# Designing a minibinder for a halobacterial CBS domain protein

A phenylalanine on a loop near the target's amino terminus marks this binding site, with serines and acidic side chains around it. The target is a CBS domain-containing protein from Halobacteria, and a 68-residue minibinder meets it mainly through the binder's second and third helices. All structures and binding effects described here are computed predictions, not measurements.

Target sequence: MDDVFVGSLMSSPVYTVRPDTAVQVVGSTMLDRGIGSAIVVDEEGRLEGILTATDFVRIVAESDDTDATVGDVMSTDLVTVTADEHIQTAANLVIEHGFHHLPVVDGETVIGVVTTTDLTAYISDRVTPTPN

Starting binder: RLREIIRELGARSPEKEQFLRLLVRFVRRLKARGISEEEAVEQSRAAARKNGFDPDDAEEIAREAYAQ

Here is the predicted structure of the unmutated complex.
Amino acid sequence: MDDVFVGSLMSSPVYTVRPDTAVQVVGSTMLDRGIGSAIVVDEEGRLEGILTATDFVRIVAESDDTDATVGDVMSTDLVTVTADEHIQTAANLVIEHGFHHLPVVDGETVIGVVTTTDLTAYISDRVTPTPN
Amino acid sequence: RLREIIRELGARSPEKEQFLRLLVRFVRRLKARGISEEEAVEQSRAAARKNGFDPDDAEEIAREAYAQ
Repeated sequence: MDDVFVGSLMSSPVYTVRPDTAVQVVGSTMLDRGIGSAIVVDEEGRLEGILTATDFVRIVAESDDTDATVGDVMSTDLVTVTADEHIQTAANLVIEHGFHHLPVVDGETVIGVVTTTDLTAYISDRVTPTPN
Repeated sequence: RLREIIRELGARSPEKEQFLRLLVRFVRRLKARGISEEEAVEQSRAAARKNGFDPDDAEEIAREAYAQ
């Protein structure tokens, strides 16, 4: 019987950017690294927002401005977790809010991100091979 | 003392060094919640595998952090 915590499943270190970063630079980096989100932080590393691959679809669909900054388009309605929270708590938040990316914080500092894919992969691996 | 171990294990890899420092905080929080050393080590090894780092290095850091 296992209590599995967010810290064991999160991606860390996380890709962070500043609000004044050009959206195109972030998109290129996300593609190059194969990552689905960028965490937006201030000069002190405090969480300001998130920009996801889904946001890029929206930006392309709705914007003519190729010079937009991350701060112009990022999501700021954020829900976070800590590394020592159970993964069930993170899963419930994802389901409740419909988010696919959940920043992991230690105080005000972003330390990682956990995704629906991370939670799904863990649940599938344990359910499929594990007898009870 | 953990700083020195982290520097040695993370030599020439700023990403690994940062990961190991975060791992120390993770382990300390698990200990505070009453999670056993062996469980904290197991989850530290999982975190390393998830992020492409050596699970044996994560275990060393976790045991040192748990011992205080």

Each candidate is made from the reference, the best design so far, and compared with it. Mutated residues always belong to the binder, and the partners they touch belong to the target.

## The surface around target Phe5 and Ser8

Problem 1. Leu30, on helix 2, rests against target Phe5 and Asp84, while Ala46, on helix 3, hardly reaches Ser8. Does a candidate with Leu30 to Met and Ala46 to Met bind better or worse than the start?

Solution. Far better, by prediction, and it becomes the reference. Met30 keeps only Phe5, Met46 settles against Ser8, and binder Phe19 and Phe26 gain contacts. The longer side chain at 46 may fill a gap, though neither mutation is tested alone.

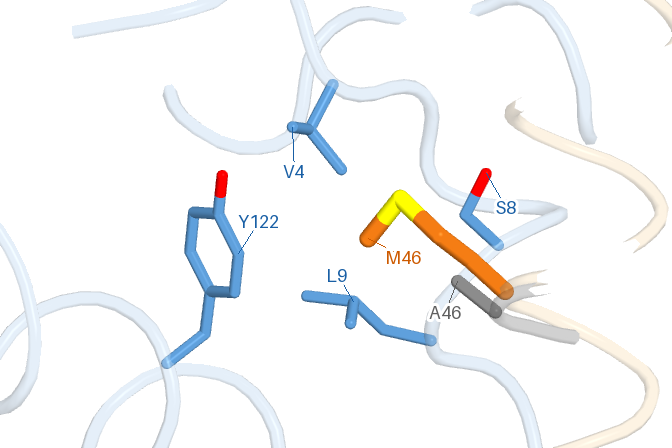
Ala46 to Met, with the old side chain gray, the new one orange, and target Val4, Ser8, Leu9 and Tyr122 blue. Here and below, any dashes link polar atoms that lie close in one sampled model; the discussion ignores those that don't recur across predictions.

Problem 2. Leu22 touches target Pro13 and Ile111. Gln43 hydrogen-bonds to Ser8 and the backbone of Asp3 and Phe5, and Asp56 has no steady partner. Do Leu22 to Thr, Gln43 to Asn and Asp56 to Glu hurt or help?

Solution. Neither: predicted binding is about the same, and the reference stands. Thr22 gives up Pro13, but the shorter amide of Asn43 preserves those hydrogen bonds, which may be why little changes.

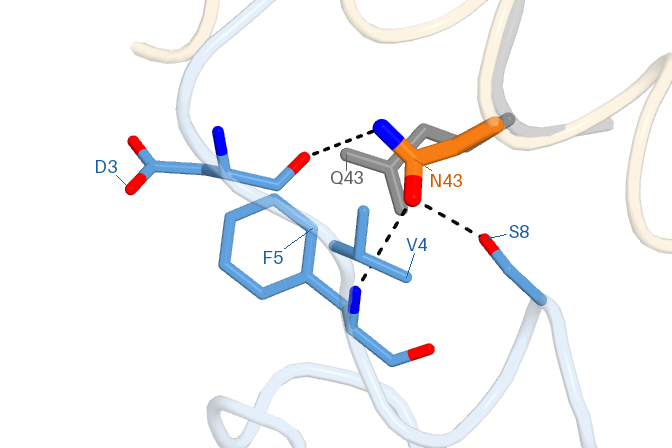
Gln43 to Asn beside target Asp3, Val4, Phe5 and Ser8.

Problem 3. Arg12, in a loop, has no lasting target contact. Leu22 lies against Pro13 and Ile111, and Met30 against Phe5. What is the impact of Arg12 to Glu, Leu22 to Thr and Met30 to Leu?

Solution. Predicted binding strength increases, and all three carry forward. Thr22 holds Ile111 and Leu30 regains Asp84. The contacts do not clearly explain the gain, but methionine at 30 is evidently dispensable.

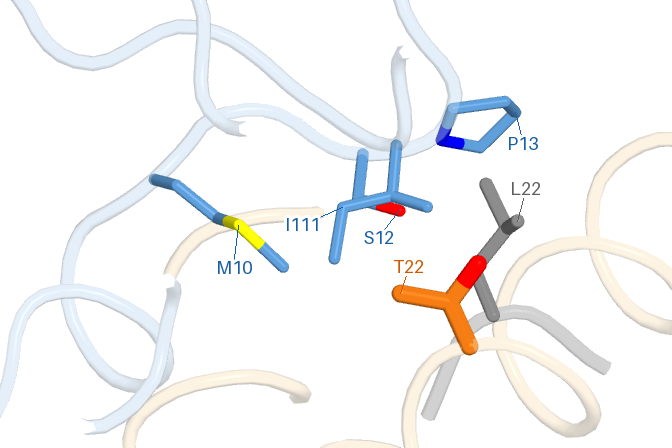
Leu22 to Thr near target Pro13 and Ile111.

Problem 4. Phe26 nestles among target Phe5, Gly7, Ser8 and Ala83, and Gln43 bonds to the backbone of Asp3 and Phe5. Should Phe26 to Gln with Gln43 to Tyr take priority?

Solution. No, predicted binding falls. Gln26 hydrogen-bonds to Asp106 but leaves Phe5, Gly7 and Ser8, and Tyr43 loses the Asp3 and Phe5 backbone bonds. Losing either the ring's packing or the amide's bonds could be responsible.

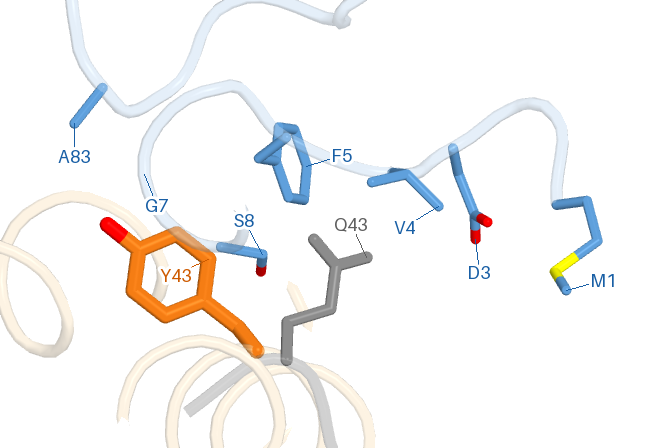
Gln43 to Tyr with target Asp3, Phe5, Gly7 and Ser8.

## Helix 2 and the surface around target Asp84

Problem 5. Thr22 touches target Ile111, Leu30 touches Phe5 and Asp84, and Glu42 touches Met1. Do Thr22 to Leu, Leu30 to Phe and Glu42 to Leu make a poorer binder?

Solution. Yes, a far poorer one in the prediction. Leu22 recovers Pro13 and the others keep their partners, but binder Phe26 loses target Phe5 and Ser8. A ring at 30, one helical turn away, probably crowds it.

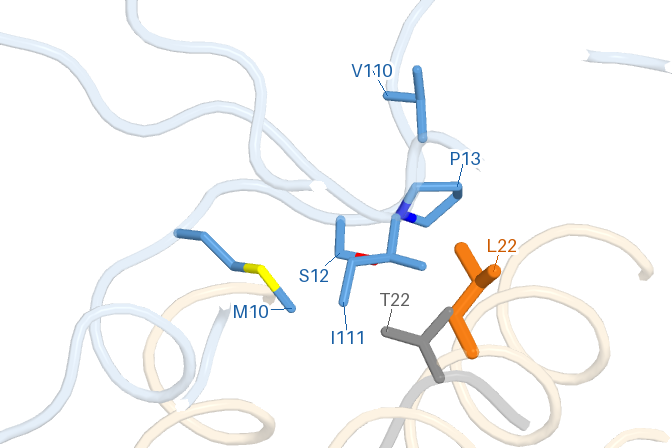
Thr22 to Leu near target Pro13 and Ile111.

Problem 6. Arg29 forms salt bridges with target Asp84 and Asp106, and Glu42 leans on Met1. In what direction, if any, do Arg29 to Tyr and Glu42 to Leu move binding?

Solution. Downward, as modelled. Tyr29 hydrogen-bonds to Asp106, and Leu42 only grazes Met1. A neutral ring cannot replace the salt bridges, a likely part of the cost.

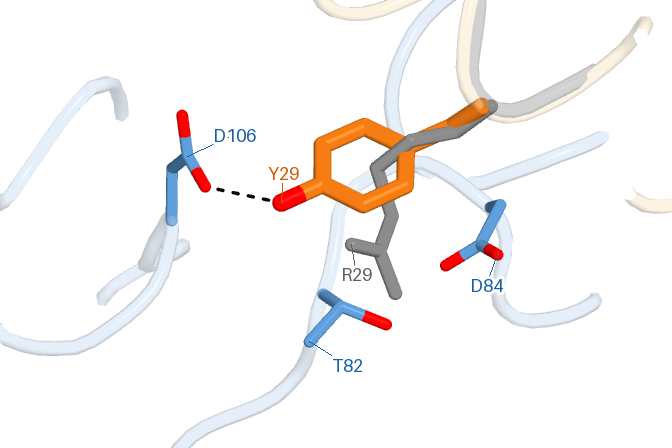
Arg29 to Tyr with target Thr82, Asp84 and Asp106.

Problem 7. Phe26 sits among target Phe5, Gly7, Ser8 and Ala83. Val41 has no steady partner, and Asn51 bonds to the backbone of Met10 and Ser12. Is binding better or worse with Phe26 to Gln, Val41 to Ile and Asn51 to His?

Solution. Predicted binding is far worse. No reliable binding arrangement emerges, so new contacts cannot be read. Removing aromatic packing and a backbone-binding amide together may leave too little to position the binder.

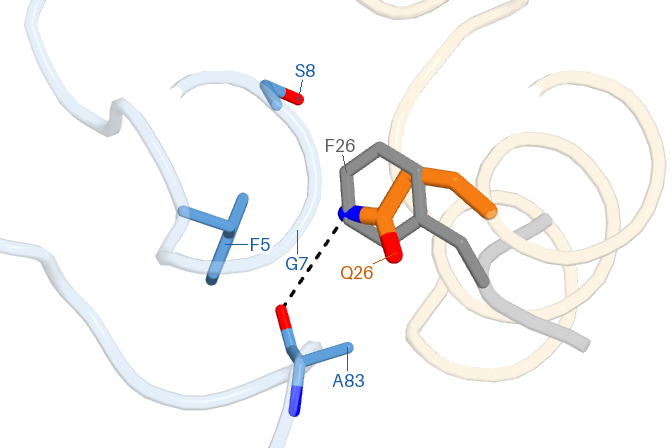
Phe26 to Gln with target Phe5, Gly7, Ser8 and Ala83.

Problem 8. Leu30 contacts target Phe5 and Asp84, and Ala47 lies against Ser8. Do Leu30 to Tyr and Ala47 to Thr help or hurt?

Solution. They hurt predicted binding greatly. Tyr30 keeps both partners and Thr47 bonds to the Gly7 backbone, but binder Phe26 loses target Phe5 and Gly7. As in candidate 5, a ring at 30 seems to displace its neighbor.

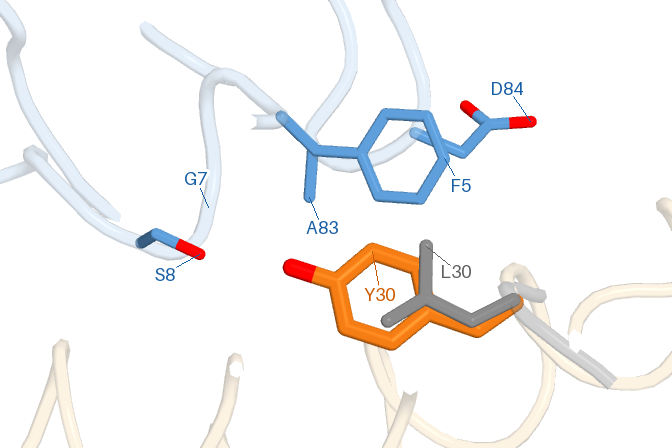
Leu30 to Tyr beside target Phe5, Gly7 and Asp84.

Problem 9. Glu15 touches target Pro13, and Leu30 touches Phe5 and Asp84. Lys50 pairs with Asp118 and hydrogen-bonds to Ser11. How do Glu15 to Pro, Leu30 to Gln and Lys50 to Glu affect binding strength?

Solution. Computed strength decreases sharply. The binder sits differently, with Gln30 at target Gln24 and Val60, Glu50 at Thr54, and Pro15 without a steady partner. Reversing the charge facing Asp118 and putting a polar group by Phe5 plausibly disfavor the original placement.

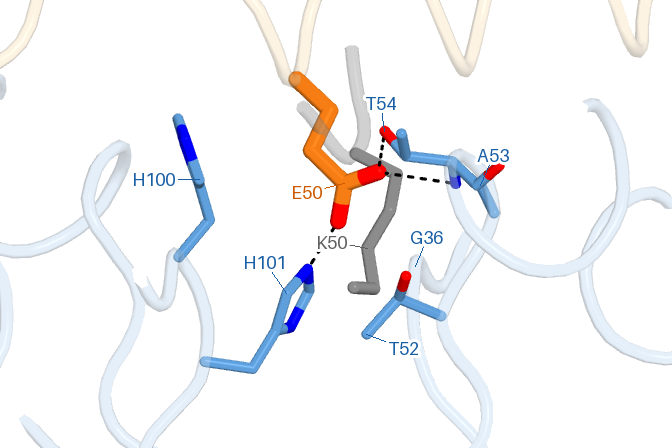
Lys50 to Glu, with the old binder laid onto the new pose, near target Thr52, Thr54 and His100.

Problem 10. Phe19 rests on target Ser12, Arg25 pairs with Asp106, and Leu30 meets Phe5 and Asp84. Is a candidate with Phe19 to Val, Arg25 to Met and Leu30 to Glu worth prioritizing?

Solution. No, expected binding falls steeply, and the binder cannot be placed with confidence. Met25 cannot form a salt bridge, and Glu30 would bring negative charge beside Asp84, so electrostatics may contribute.

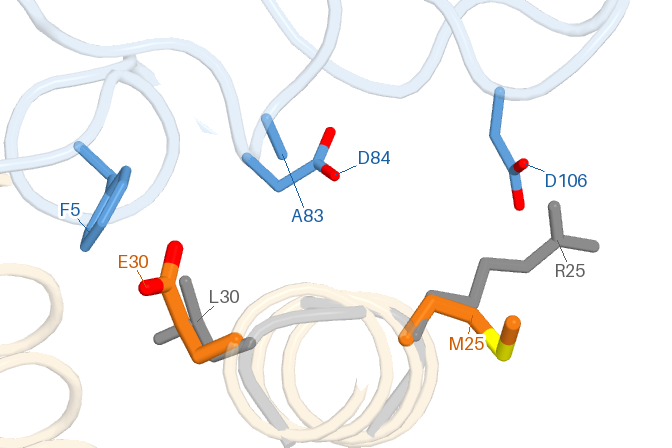
Arg25 to Met and Leu30 to Glu, laid onto the earlier design's pose, with target Phe5, Asp84 and Asp106.

## Helix 3 along the target's amino-terminal stretch

Problem 11. Ile5 has no steady target contact, and Glu39 just brushes Met1. Gln43 touches Met1, Val4, Phe5 and Ser8 and bonds to the Asp3 and Phe5 backbone. Do Ile5 to Leu, Glu39 to Lys and Gln43 to Asn give a poorer binder?

Solution. No, it is predicted to be a better binder and becomes the reference. Lys39 forms a salt bridge with Asp3, Asn43 keeps the backbone bonds and hydrogen-bonds to Ser8, and binder Met46 reaches Val4. The new charge pair is a plausible reason, though no candidate isolates it.

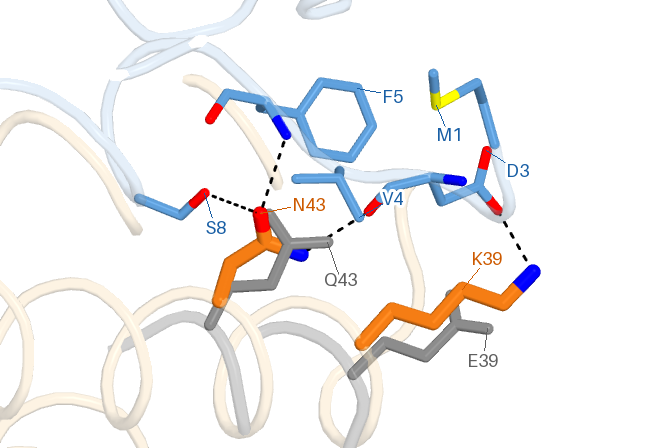
Gln43 to Asn and Glu39 to Lys with target Asp3, Phe5 and Ser8.

Problem 12. Arg33 pairs with target Asp84, Lys50 engages Asp118 and Ser11, and Asn51 bonds to the Met10 and Ser12 backbone. Which way, if any, do Arg33 to Asn, Lys50 to His and Asn51 to Trp move binding?

Solution. Far downward, by prediction. Asn33 hydrogen-bonds to Asp84, His50 to the Leu9 backbone and Trp51 to the Met10 backbone. These probably cannot make up for the lost salt bridges and the bonds to Ser11 and Ser12.

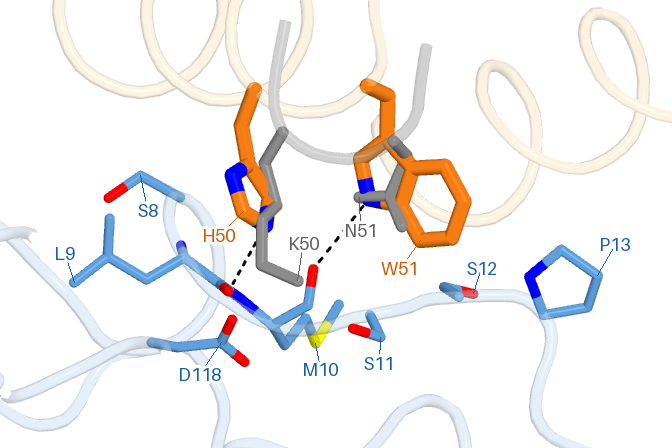
Lys50 to His and Asn51 to Trp near target Leu9, Met10, Ser12 and Asp118.

## The patch spanning target Phe5, Asp84 and Asp106

Problem 13. Phe26 and Leu30 both lie against target Phe5, while Arg33 holds the side chain and backbone of Asp84. Is binding better or worse with Phe26 to Tyr, Leu30 to His and Arg33 to Tyr?

Solution. Modelled binding is much worse, with no dependable structure for the complex. More polar rings around Phe5 and the loss of a positive charge are possible causes, but cannot be separated.

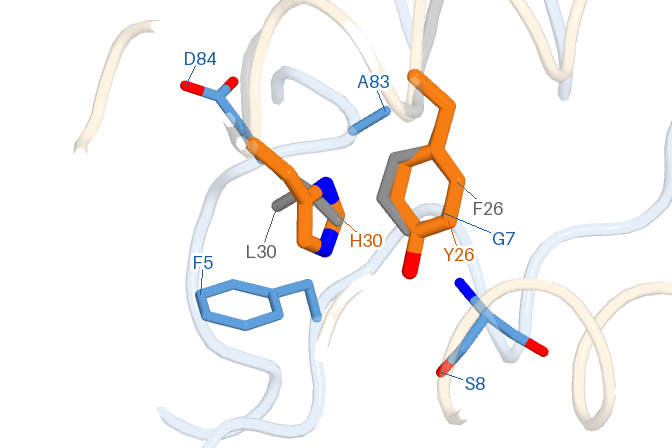
Phe26 to Tyr and Leu30 to His, laid onto the earlier design's pose, with target Phe5, Ala83 and Asp84.

Problem 14. Thr22 touches target Ile111, Arg25 pairs with Asp106, and Arg29 bridges Asp84 and Asp106. Do Thr22 to Leu, Arg25 to Lys and Arg29 to Glu hurt or help?

Solution. They are predicted to hurt severely. Leu22 retains Ile111 and Lys25 retains the salt bridge, but Glu29 faces both aspartates with a like charge. Repulsion is the likeliest explanation.

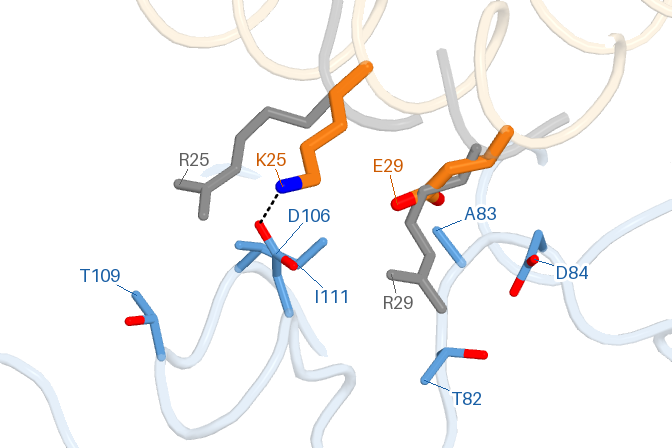
Arg29 to Glu and Arg25 to Lys beside target Asp84 and Asp106.

Problem 15. Phe26 contacts target Phe5, Gly7, Ser8 and Ala83, Arg29 bridges Asp84 and Asp106, and Asn43 bonds to Asp3, Phe5 and Ser8. What is the impact of Phe26 to Tyr, Arg29 to Lys and Asn43 to Gln?

Solution. Predicted binding strength decreases. Tyr26 keeps its packing and adds hydrogen bonding to Ser8, and Gln43 keeps the backbone bonds, but Lys29 forms a salt bridge only with Asp106. Arginine's broad charged tip may span the aspartates better, and burying a hydroxyl at 26 may also carry a cost.

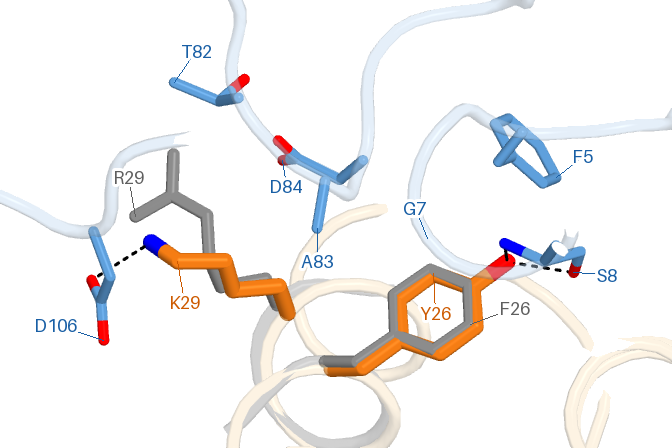
Phe26 to Tyr and Arg29 to Lys with target Phe5, Ser8, Asp84 and Asp106.

## The polar contacts of helix 3

Problem 16. Phe26 lies against target Phe5 and its neighbors, Asn43 bonds to Asp3, Phe5 and Ser8, and Lys50 engages Ser11 and Asp118. Should Phe26 to Gln, Asn43 to Arg and Lys50 to Arg take priority?

Solution. No, computed binding falls a long way, and the binder's placement is uncertain. Arg50 preserves the charge, so suspicion falls more on the missing ring at 26 and the bulk at 43.

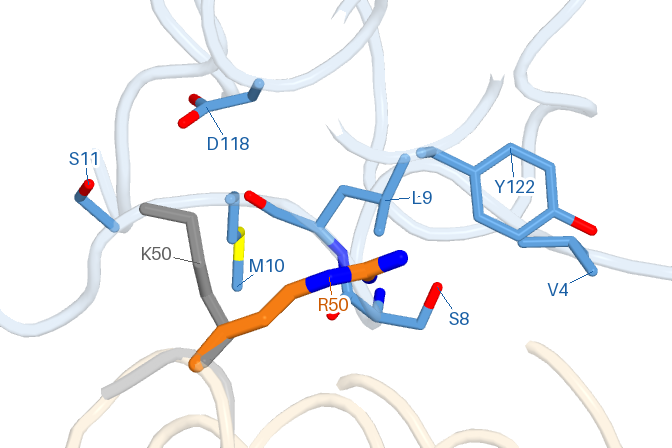
Lys50 to Arg, laid onto the earlier design's pose, near target Leu9, Ser11 and Asp118.

Problem 17. Thr22 touches target Ile111. Asn43 bonds to the backbone at Asp3 and Phe5, as Asn51 does at Met10 and Ser12. Do Thr22 to Met, Asn43 to Val and Asn51 to Tyr make a poorer binder?

Solution. Yes, far poorer by prediction, with no trustworthy arrangement to inspect. Valine's side chain cannot hydrogen-bond and tyrosine is much larger than asparagine, so both backbone attachments are probably lost.

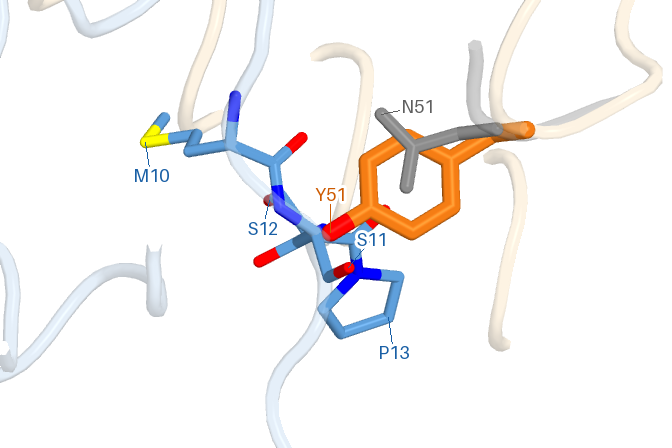
Asn51 to Tyr, laid onto the earlier design's pose, with target Met10, Ser11, Ser12 and Pro13.

## The whole interface

Candidate 11 is the best overall and is predicted to bind far better than the start, with a confidently modelled interface. It carries Ile5 to Leu, Arg12 to Glu, Leu22 to Thr, Glu39 to Lys, Gln43 to Asn and Ala46 to Met.

Final binder: RLRELIRELGAESPEKEQFLRTLVRFVRRLKARGISEEKAVENSRMAARKNGFDPDDAEEIAREAYAQ

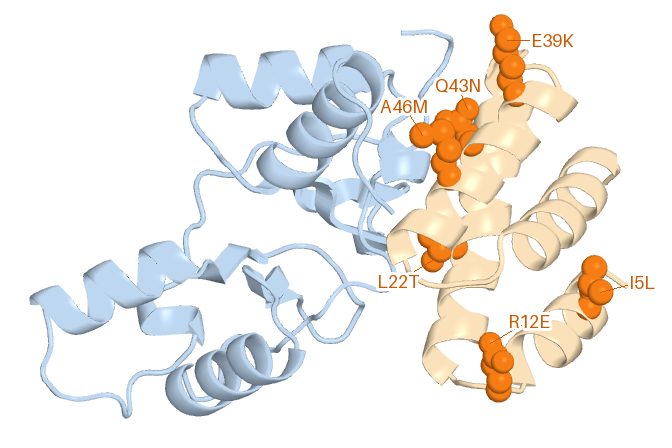
The final complex, with the target pale blue, the binder pale orange and side chains that differ from the start as orange spheres.

The predictions favor a nonpolar center on the binder: Phe26 against target Phe5, a flexible leucine or methionine at 30, and Met46 reaching target Val4, Ser8 and Tyr122. Around it they favor positive charges, with binder Arg25, Arg29 and Arg33 facing target Asp84 and Asp106, Lys39 facing Asp3, and Lys50 facing Asp118. Amides suit the target's exposed backbone, with asparagine or glutamine at binder position 43 and asparagine at 51.

Because the mutations come in groups, each single-position preference is an inference. The predictions nevertheless consistently disfavor candidates that put a ring or polar group at 30, replace Phe26, remove the amides at 43 or 51, or neutralize or reverse the positive charges facing the target's aspartates.